# A minibinder on the strands of a cupin domain

The starting design is a 94-residue minibinder that sets one strand, two loops and two helices against its target, a cupin domain-containing protein from Actinomycetes.

Target sequence: MSMSTVYFSPGARTYWHRHELGQLLTITSGEGLVVSRDGAIARVRAGDMVWTSPGEEHWHGACSDTFLVHNSATIGATEWLEEVDGEDYERASLRQQG

Starting binder: RRRLVIHAVVNEKGARLIVVSIDPSALDPPGGIVHERLEIDEDEELSLIQVLERMLAMVERLERRYADASPEVRRRLRASIRGMRLLLREMRAQ

This is the structural model for those sequences.
């Protein structure tokens, strides 16, 4: 098991990645996004938690107008994939229906 | 009073994300995907371990519900159960 605390400035995000045995994110401050390759979007804030399933390709990071701080508990190896392009980030950030 | 909501997106590739939030709109699942919800009374002050136990119980129910799904879906649900059990064991040991 690997544990870390991660800080993201506004707009910052991880690359696409996946975890061999899953990852638990615990949001301690700010507001952020967790986005799966199949298009699910979780908008999260302090007090929220997200489990990403083993093998699930995803990214996470801060919203465009706030920072994000979370703890990560990761099991197994992590495979880093491609960078999240700005268009994909903007799509996840926007409230298209709102 | 607010309630904690556990959301799960389950599709033909298994349970993908599980989100625990007091916001019932925290998870925007892809279209055509099953969205499982479990409400927990917010008045229960749950520890992180207890929340993770509730998440594990939900995935165990999903595994039973999707027992006739493809081998890939079943394998992914079992992998999540194994991962959550390992995480719980590590957290309890600390």
């Amino acid at each position: 098991m690997s544990m870390s605390t991660v800080y993201f400035s506004p707009g910052a995000r991880t690359y696409w990645h996946r975890h061999e045995l899953g990852q638990l994110l615990t949001i301690t401050s700010g507001e952020g996004l967790v986005v799966s390759r199949d298009g699910a979007i979780a908008r999260v804030r302090a007090g929220d938690m997200v489990w990403t399933s083993p093998g699930e390709e995803h990214w996470h990071g801060a919203c465009s107008d706030t920072f994000l701080v979370h703890n990560s508990a990761t099991i197994g190896a992590t495979e880093w994939l491609e960078e999240v392009d700005g268009e994909d980030y903007e799509r996840a950030s926007l409230r298209q229906q709102g | 009073r607010r309630r904690l909501v556990i959301h799960a997106v389950v599709n033909e590739k298994g349970a993908r994300l599980i989100v625990v939030s007091i916001d019932p709109s925290a998870l925007d699942p892809p279209g055509g995907i099953v969205h499982e919800r479990l409400e927990i009374d917010e008045d229960e002050e749950l520890s992180l371990i207890q929340v993770l136990e509730r998440m594990l119980a939900m995935v165990e129910r999903l595994e039973r519900r999707y027992a006739d799904a493809s081998p890939e879906v079943r394998r992914r649900l079992r992998a999540s159960i194994r991962g959550m059990r390992l995480l719980l064991r590590e957290m309890r040991a600390q």

All structures and binding effects here are computed, and none has been tested experimentally.

The binder's second strand pairs with a target strand, its Arg16, Ile18 and Val20 making backbone hydrogen bonds to target Ser53, Trp51 and Met49. In the following loop, binder Ala26 and Asp28 pair with target Arg43 and Ile41. The first helix lies over target Leu24, Met49 and Trp51, and the second runs from target Pro54 past Trp51 to Ile75 and Met1. Each design substitutes binder residues in the baseline, the best design so far.

## The helical face and adjoining strand

Arg16 to Pro, at the start of the pairing strand, and Leu87 to Met, in the second helix, are together predicted to strengthen binding. Proline keeps the backbone pairing with target Ser53 but gives up a salt bridge to Glu56. Met87 leaves target Met1 and adds Trp51 and Ala73, suggesting that a flexible nonpolar chain suits this patch, though neither substitution is isolated. This design becomes the baseline.

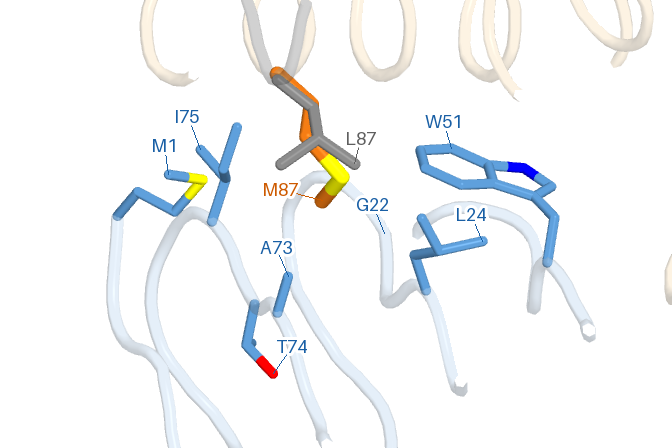
Leu87 to Met, with the old side chain gray, the new one orange, and target residues including Leu24, Trp51, Ala73 and Ile75 blue. Each close-up shows one of several predicted models, with close polar atoms joined by dashes; the text goes by what most predictions agree on, which may be fewer bonds.

Leu48 to Glu in the first helix, with Ser80 to Asp in the second, leaves predicted binding about the same. Glu48 trades contact with target Leu24 for a hydrogen bond to Thr26, while Asp80 preserves serine's hydrogen bonds to target Trp51 and Ser53. Both sites appear to tolerate an acid that finds a partner. The baseline stays.

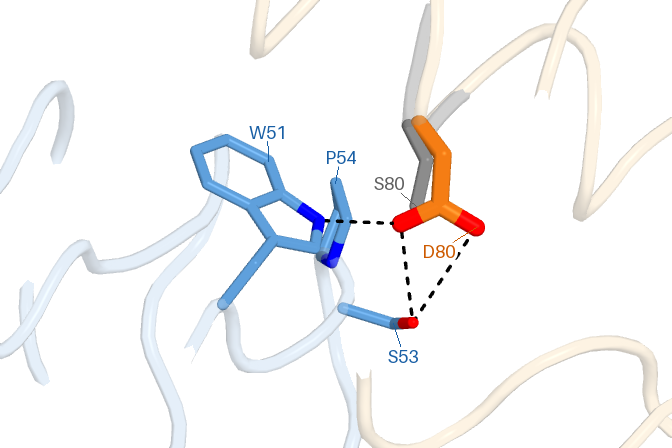
Ser80 to Asp beside target Trp51, Ser53 and Pro54.

Combining Asp28 to Met, in the loop after the strand, with Met84 to Glu, in the second helix, is predicted to destabilize the complex greatly. Position 28 keeps its backbone pairing but loses a salt bridge to target Arg95. Glu84 still lies against target Trp51, putting a charge where a nonpolar chain was. Either change could be costly.

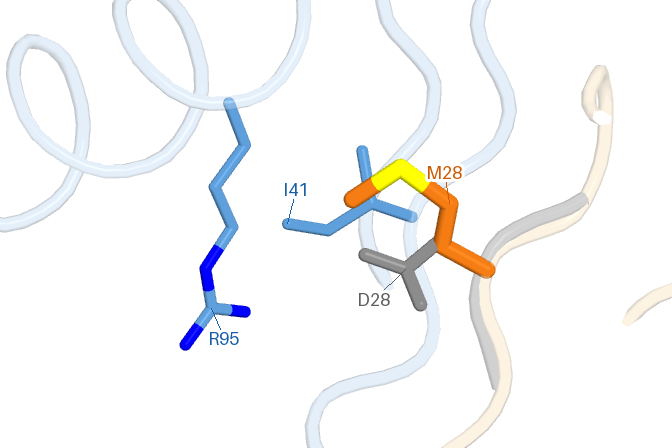
Asp28 to Met near target Ile41 and Arg95.

Ala26 to Leu in that loop, with Leu48 to Met and Met91 to Leu in the helices, is predicted to weaken binding. Leu26 rests against target Arg45 and no longer pairs with the backbone of Arg43. Met48 keeps target Leu24 but loses Met49, and position 91 still touches target Met1. The missing backbone bond is one plausible cause.

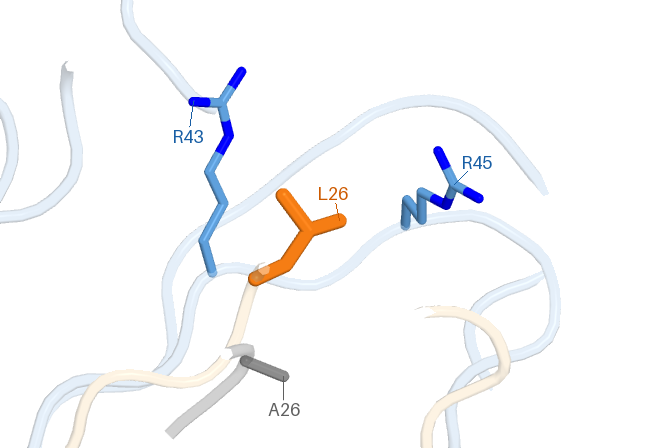
Ala26 to Leu beside target Arg43 and Arg45.

Binding is predicted to weaken sharply with Leu27 to Ala in the loop and Gly83 to Glu in the second helix. In the baseline, Leu27 covers target Ala42, and Gly83 just grazes target Leu21, Trp51 and Ile75. The new design cannot be placed reliably, so lost loop packing and a charge crowded into a nonpolar gap are only conjectures.

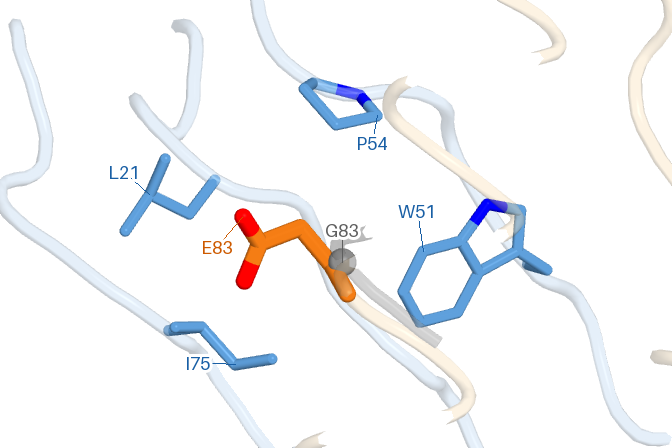
Gly83 to Glu, shown with target Leu21, Trp51, Pro54 and Ile75.

Ala15 to Pro, in the loop before the strand, and Gly83 to Thr are predicted to destabilize the complex markedly. Pro15 keeps the backbone hydrogen bond to target Ser53, and Thr83 gains packing and a hydrogen bond to the backbone of target Leu21. Elsewhere, binder Asn11, Leu17 and Asp28 lose contacts with target Asp38, Ser36 and Arg95, respectively. A side chain at 83 may disturb the wider fit, although proline could also contribute.

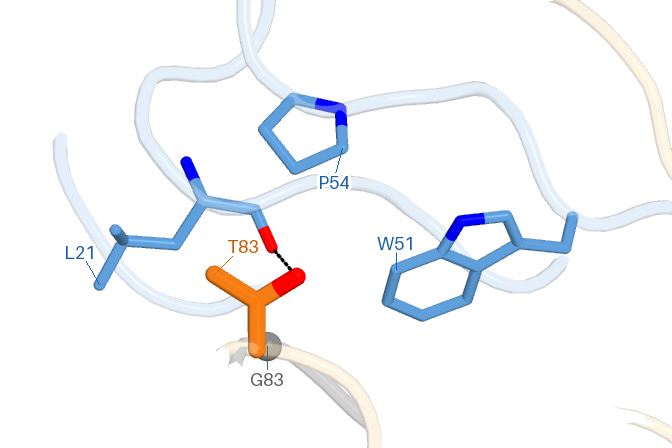
Gly83 to Thr among target Leu21, Trp51 and Pro54.

## The pairing strand and its flanking loops

Val19 to Ile in the strand, with Arg76 to Gln in the second helix, is predicted to weaken binding greatly. Ile19 reaches target Ala42 as well as Val50, while Gln76 forfeits a salt bridge to target Glu56. The binder shifts, and its residues 15 and 16 lose their bonds to target Ser53. Extra bulk under the strand or the missing charge could be responsible.

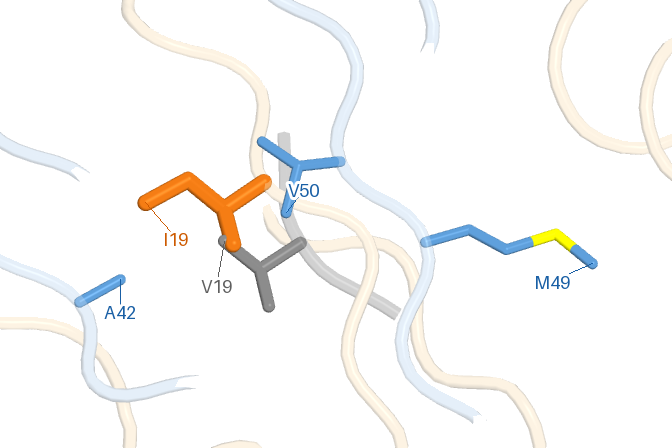
Val19 to Ile beside target Ala42, Met49 and Val50.

Leu17 to Asn in the strand, paired with Ala26 to Leu, is predicted to destabilize the complex severely. Leu17 fills a patch formed by target Val34, Ser36, Ala40 and Thr52, which the polar asparagine largely abandons. Leu26 again loses the pairing with target Arg43, and the bonds from residues 15 and 16 to target Ser53 disappear. Leucine at 17 probably helps hold the strand down.

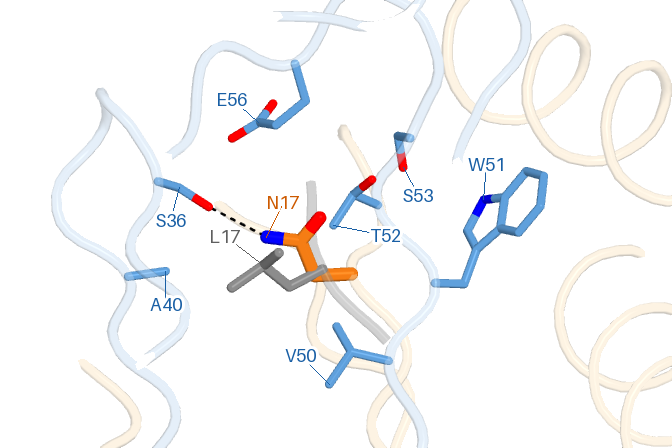
Leu17 to Asn, with target residues including Ser36, Ala40, Thr52 and Ser53.

A design with Ala15 to Tyr and Pro29 to Leu in the loops, plus Ala79 to Gly in the second helix, is predicted to weaken binding. Tyr15 hydrogen-bonds to the backbone of target Gly55, and Leu29 reaches target Ala42. However, residues 15 and 16 let go of target Ser53, and Gly79 retains little of alanine's contact with target Pro54. The new contacts apparently do not repay these losses.

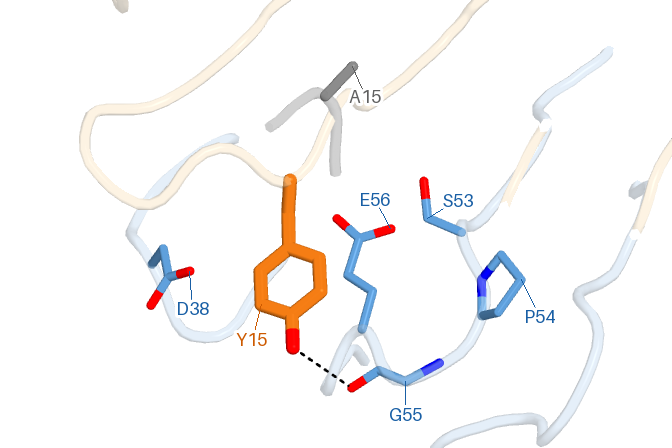
Ala15 to Tyr near target Ser53, Gly55 and Glu56.

Predicted binding is essentially unchanged by Pro16 to Leu with Arg76 to Leu. Leu16 maintains the pairing with target Ser53, while Leu76 gives up the salt bridge to target Glu56. That bridge seems dispensable here, which casts more suspicion on the earlier Ile19. Neither substitution is kept.

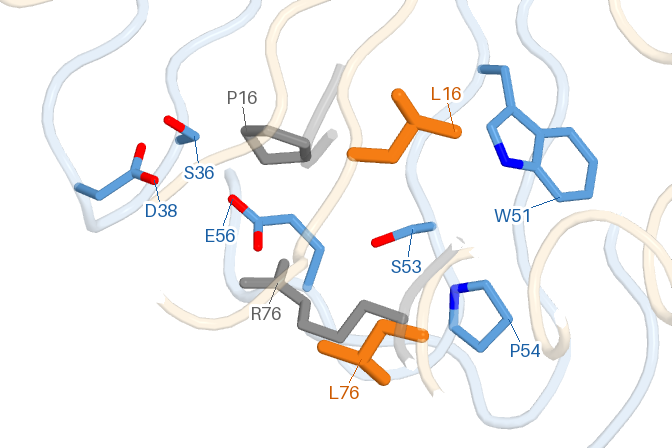
Pro16 to Leu and Arg76 to Leu around target Ser53, Pro54 and Glu56.

Leu17 to Ser with Ala26 to Glu is predicted to weaken binding substantially. Ser17 exchanges leucine's packing for a hydrogen bond to target Glu56, and Glu26 exchanges backbone pairing for a salt bridge to target Arg45. The binder moves and the start of its strand comes unpaired. As with asparagine, a small polar residue at 17 seems a poor anchor, though both designs also alter position 26.

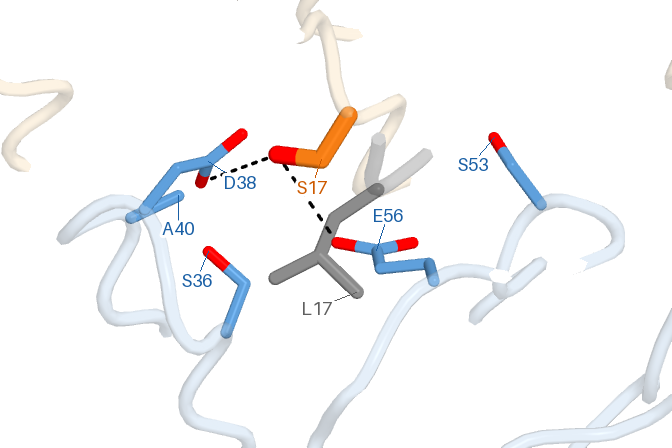
Leu17 to Ser near target Ser36, Ala40 and Glu56, with the old binder overlaid on the new pose.

Ile22 to Leu, just past the strand, and Leu48 to Met have little net effect on the predicted stability of the complex. Leu22 leaves target Arg45 and only brushes Asp48, while Met48 again keeps target Leu24 without Met49. These lost contacts appear minor, pointing toward Leu26 or Leu91 in the earlier Met48 design. The baseline is retained.

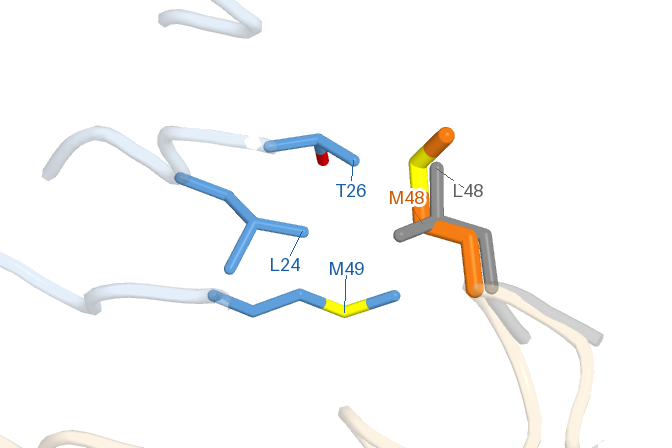
Leu48 to Met beside target Leu24, Thr26 and Met49.

## The strand ends, loops and helices

Ser21 to Ala, at the strand's end, and Met87 to Ala are predicted to destabilize the complex considerably. Removing the hydroxyl removes a hydrogen bond to target Asp48. Ala87 still reaches target Ile75 but falls short of Leu24, Trp51 and Ala73, probably leaving that nonpolar patch underfilled. The two effects cannot be separated.

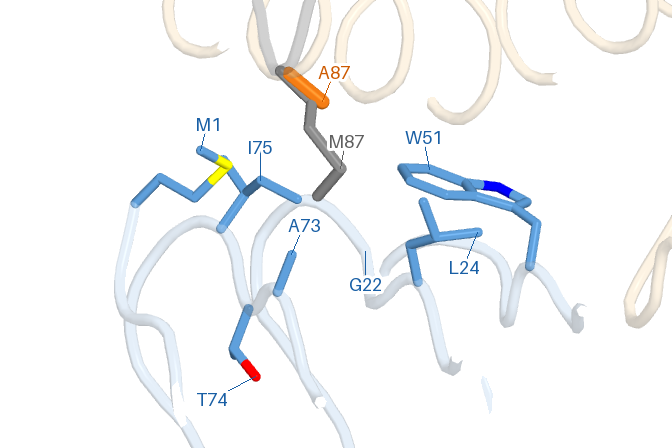
Met87 to Ala, with target residues including Leu24, Trp51, Ala73 and Ile75.

Ala15 to Leu with Pro16 to Glu is predicted to stabilize the complex. Both positions keep their backbone bonds to target Ser53. Glu16 adds hydrogen bonds to target Ser36 and the backbone of Ala40, and binder Lys13 forms a salt bridge with target Asp38. These gains may outweigh placing glutamate near the like charges of target Asp38 and Glu56. Both substitutions join Met87 in the baseline.

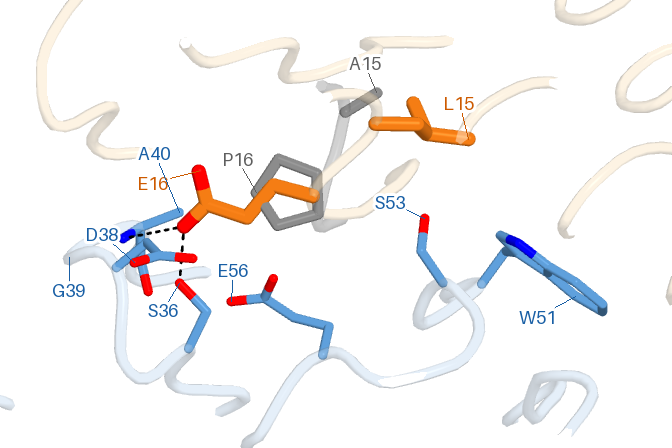
Pro16 to Glu and Ala15 to Leu near target Ser36, Asp38, Ala40, Ser53 and Glu56.

Val19 to Thr and Val20 to Asp in the strand, together with Ser80 to Gln, are predicted to weaken binding drastically. No dependable arrangement emerges, so new contacts cannot explain the result. In the baseline, both valines lie along target Met49, and Ser80 hydrogen-bonds to target Trp51 and Ser53. A more polar strand may suit that surface poorly, and glutamine may be too long at 80.

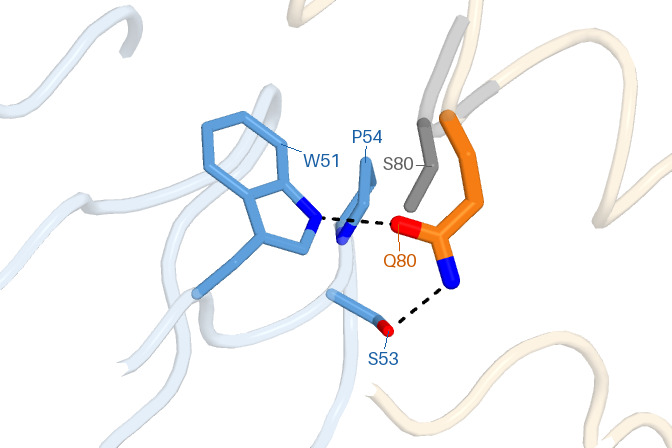
Ser80 to Gln, shown with target Trp51, Ser53 and Pro54.

Ser25 to Glu in the loop, with Met84 to Gly and Leu86 to Ile in the second helix, is predicted to destabilize the complex greatly. Positions 25 and 86 keep much the same contacts. Gly84 scarcely reaches target Trp51, and binder Ser80 loses its hydrogen bond to that ring. Glycine can also loosen a helix. Taken with the Glu84 design, this suggests that position 84 needs nonpolar bulk.

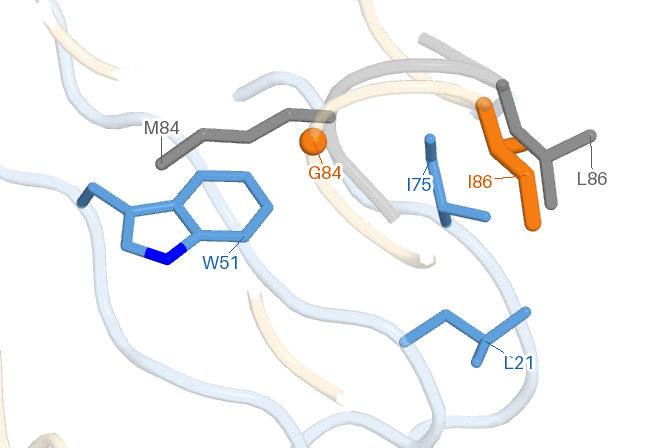
Leu86 to Ile and Met84 to Gly beside target Leu21, Trp51 and Ile75.

With Leu15 to Gln and, in the second helix, Leu77 to Arg, binding is predicted to weaken sharply. Gln15 touches target Glu56 but loses the bond to Ser53, and the links from binder Lys13 and Glu16 to target Asp38 and Ser36 vanish. Position 77 has no consistent target contact in either form, so arginine may act through the binder's own fold.

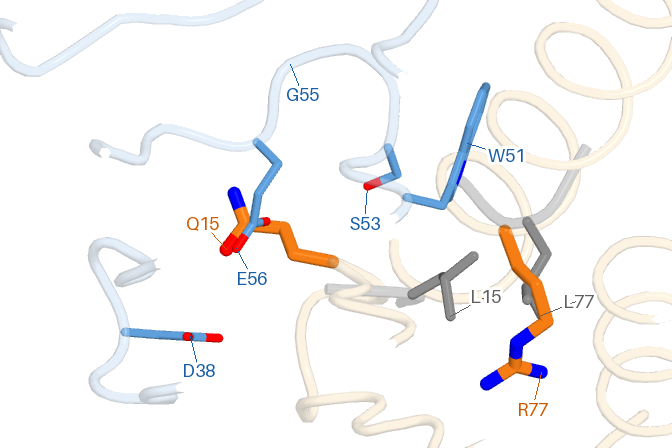
Leu15 to Gln and Leu77 to Arg, with target residues including Asp38, Ser53 and Glu56.

Asp28 to Glu and Pro29 to Ala in the loop, with Leu48 to Glu, are predicted to strengthen binding. Glu28 keeps the pairing with target Ile41 without the Arg95 salt bridge, so losing that bridge is unlikely to explain the earlier Met28 and Glu84 result alone. Ala29 settles against target Ala40, Glu48 hydrogen-bonds to target Thr26, and binder Met55 gains contact with target Met49 and Trp51. Glu48 also appeared in a neutral design, so the gain may come from the loop or the combination. All three substitutions are kept.

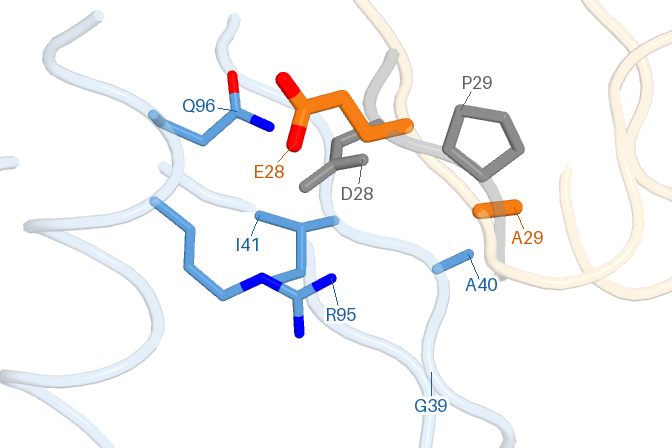
Asp28 to Glu and Pro29 to Ala near target Ala40, Ile41 and Arg95.

## The whole interface

This last design is the best overall, with a confidently modeled interface and predicted binding far stronger than at the start. It carries Leu15, Glu16, Glu28, Ala29, Glu48 and Met87.

Final binder: RRRLVIHAVVNEKGLELIVVSIDPSALEAPGGIVHERLEIDEDEELSEIQVLERMLAMVERLERRYADASPEVRRRLRASIRGMRLMLREMRAQ

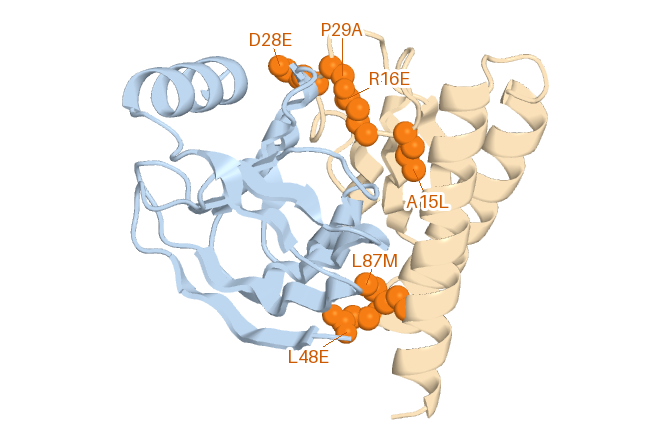
The final complex, with the target pale blue, the binder pale orange, and side chains that differ from the start as orange spheres.

The predictions favor a binder that preserves backbone pairing with target Met49, Trp51 and Ser53 along its strand, and with target Ile41 and Arg43 along its loop. On the binder, they favor leucine at 17, valines at 19 and 20, and a small residue at 26. Around target Trp51, the binder's preferred residues are methionines at 55, 84 and 87, a short hydrogen-bonding side chain at 80, and glycine at 83. Binder positions 16, 28 and 48 are more permissive, and all accept glutamate.

Because substitutions always come in groups, these preferences are inferences. The predictions disfavor polar residues at the strand's nonpolar positions, added bulk at 83, charge at 84, truncation at 84 or 87, and side-chain contacts gained at the expense of backbone pairing.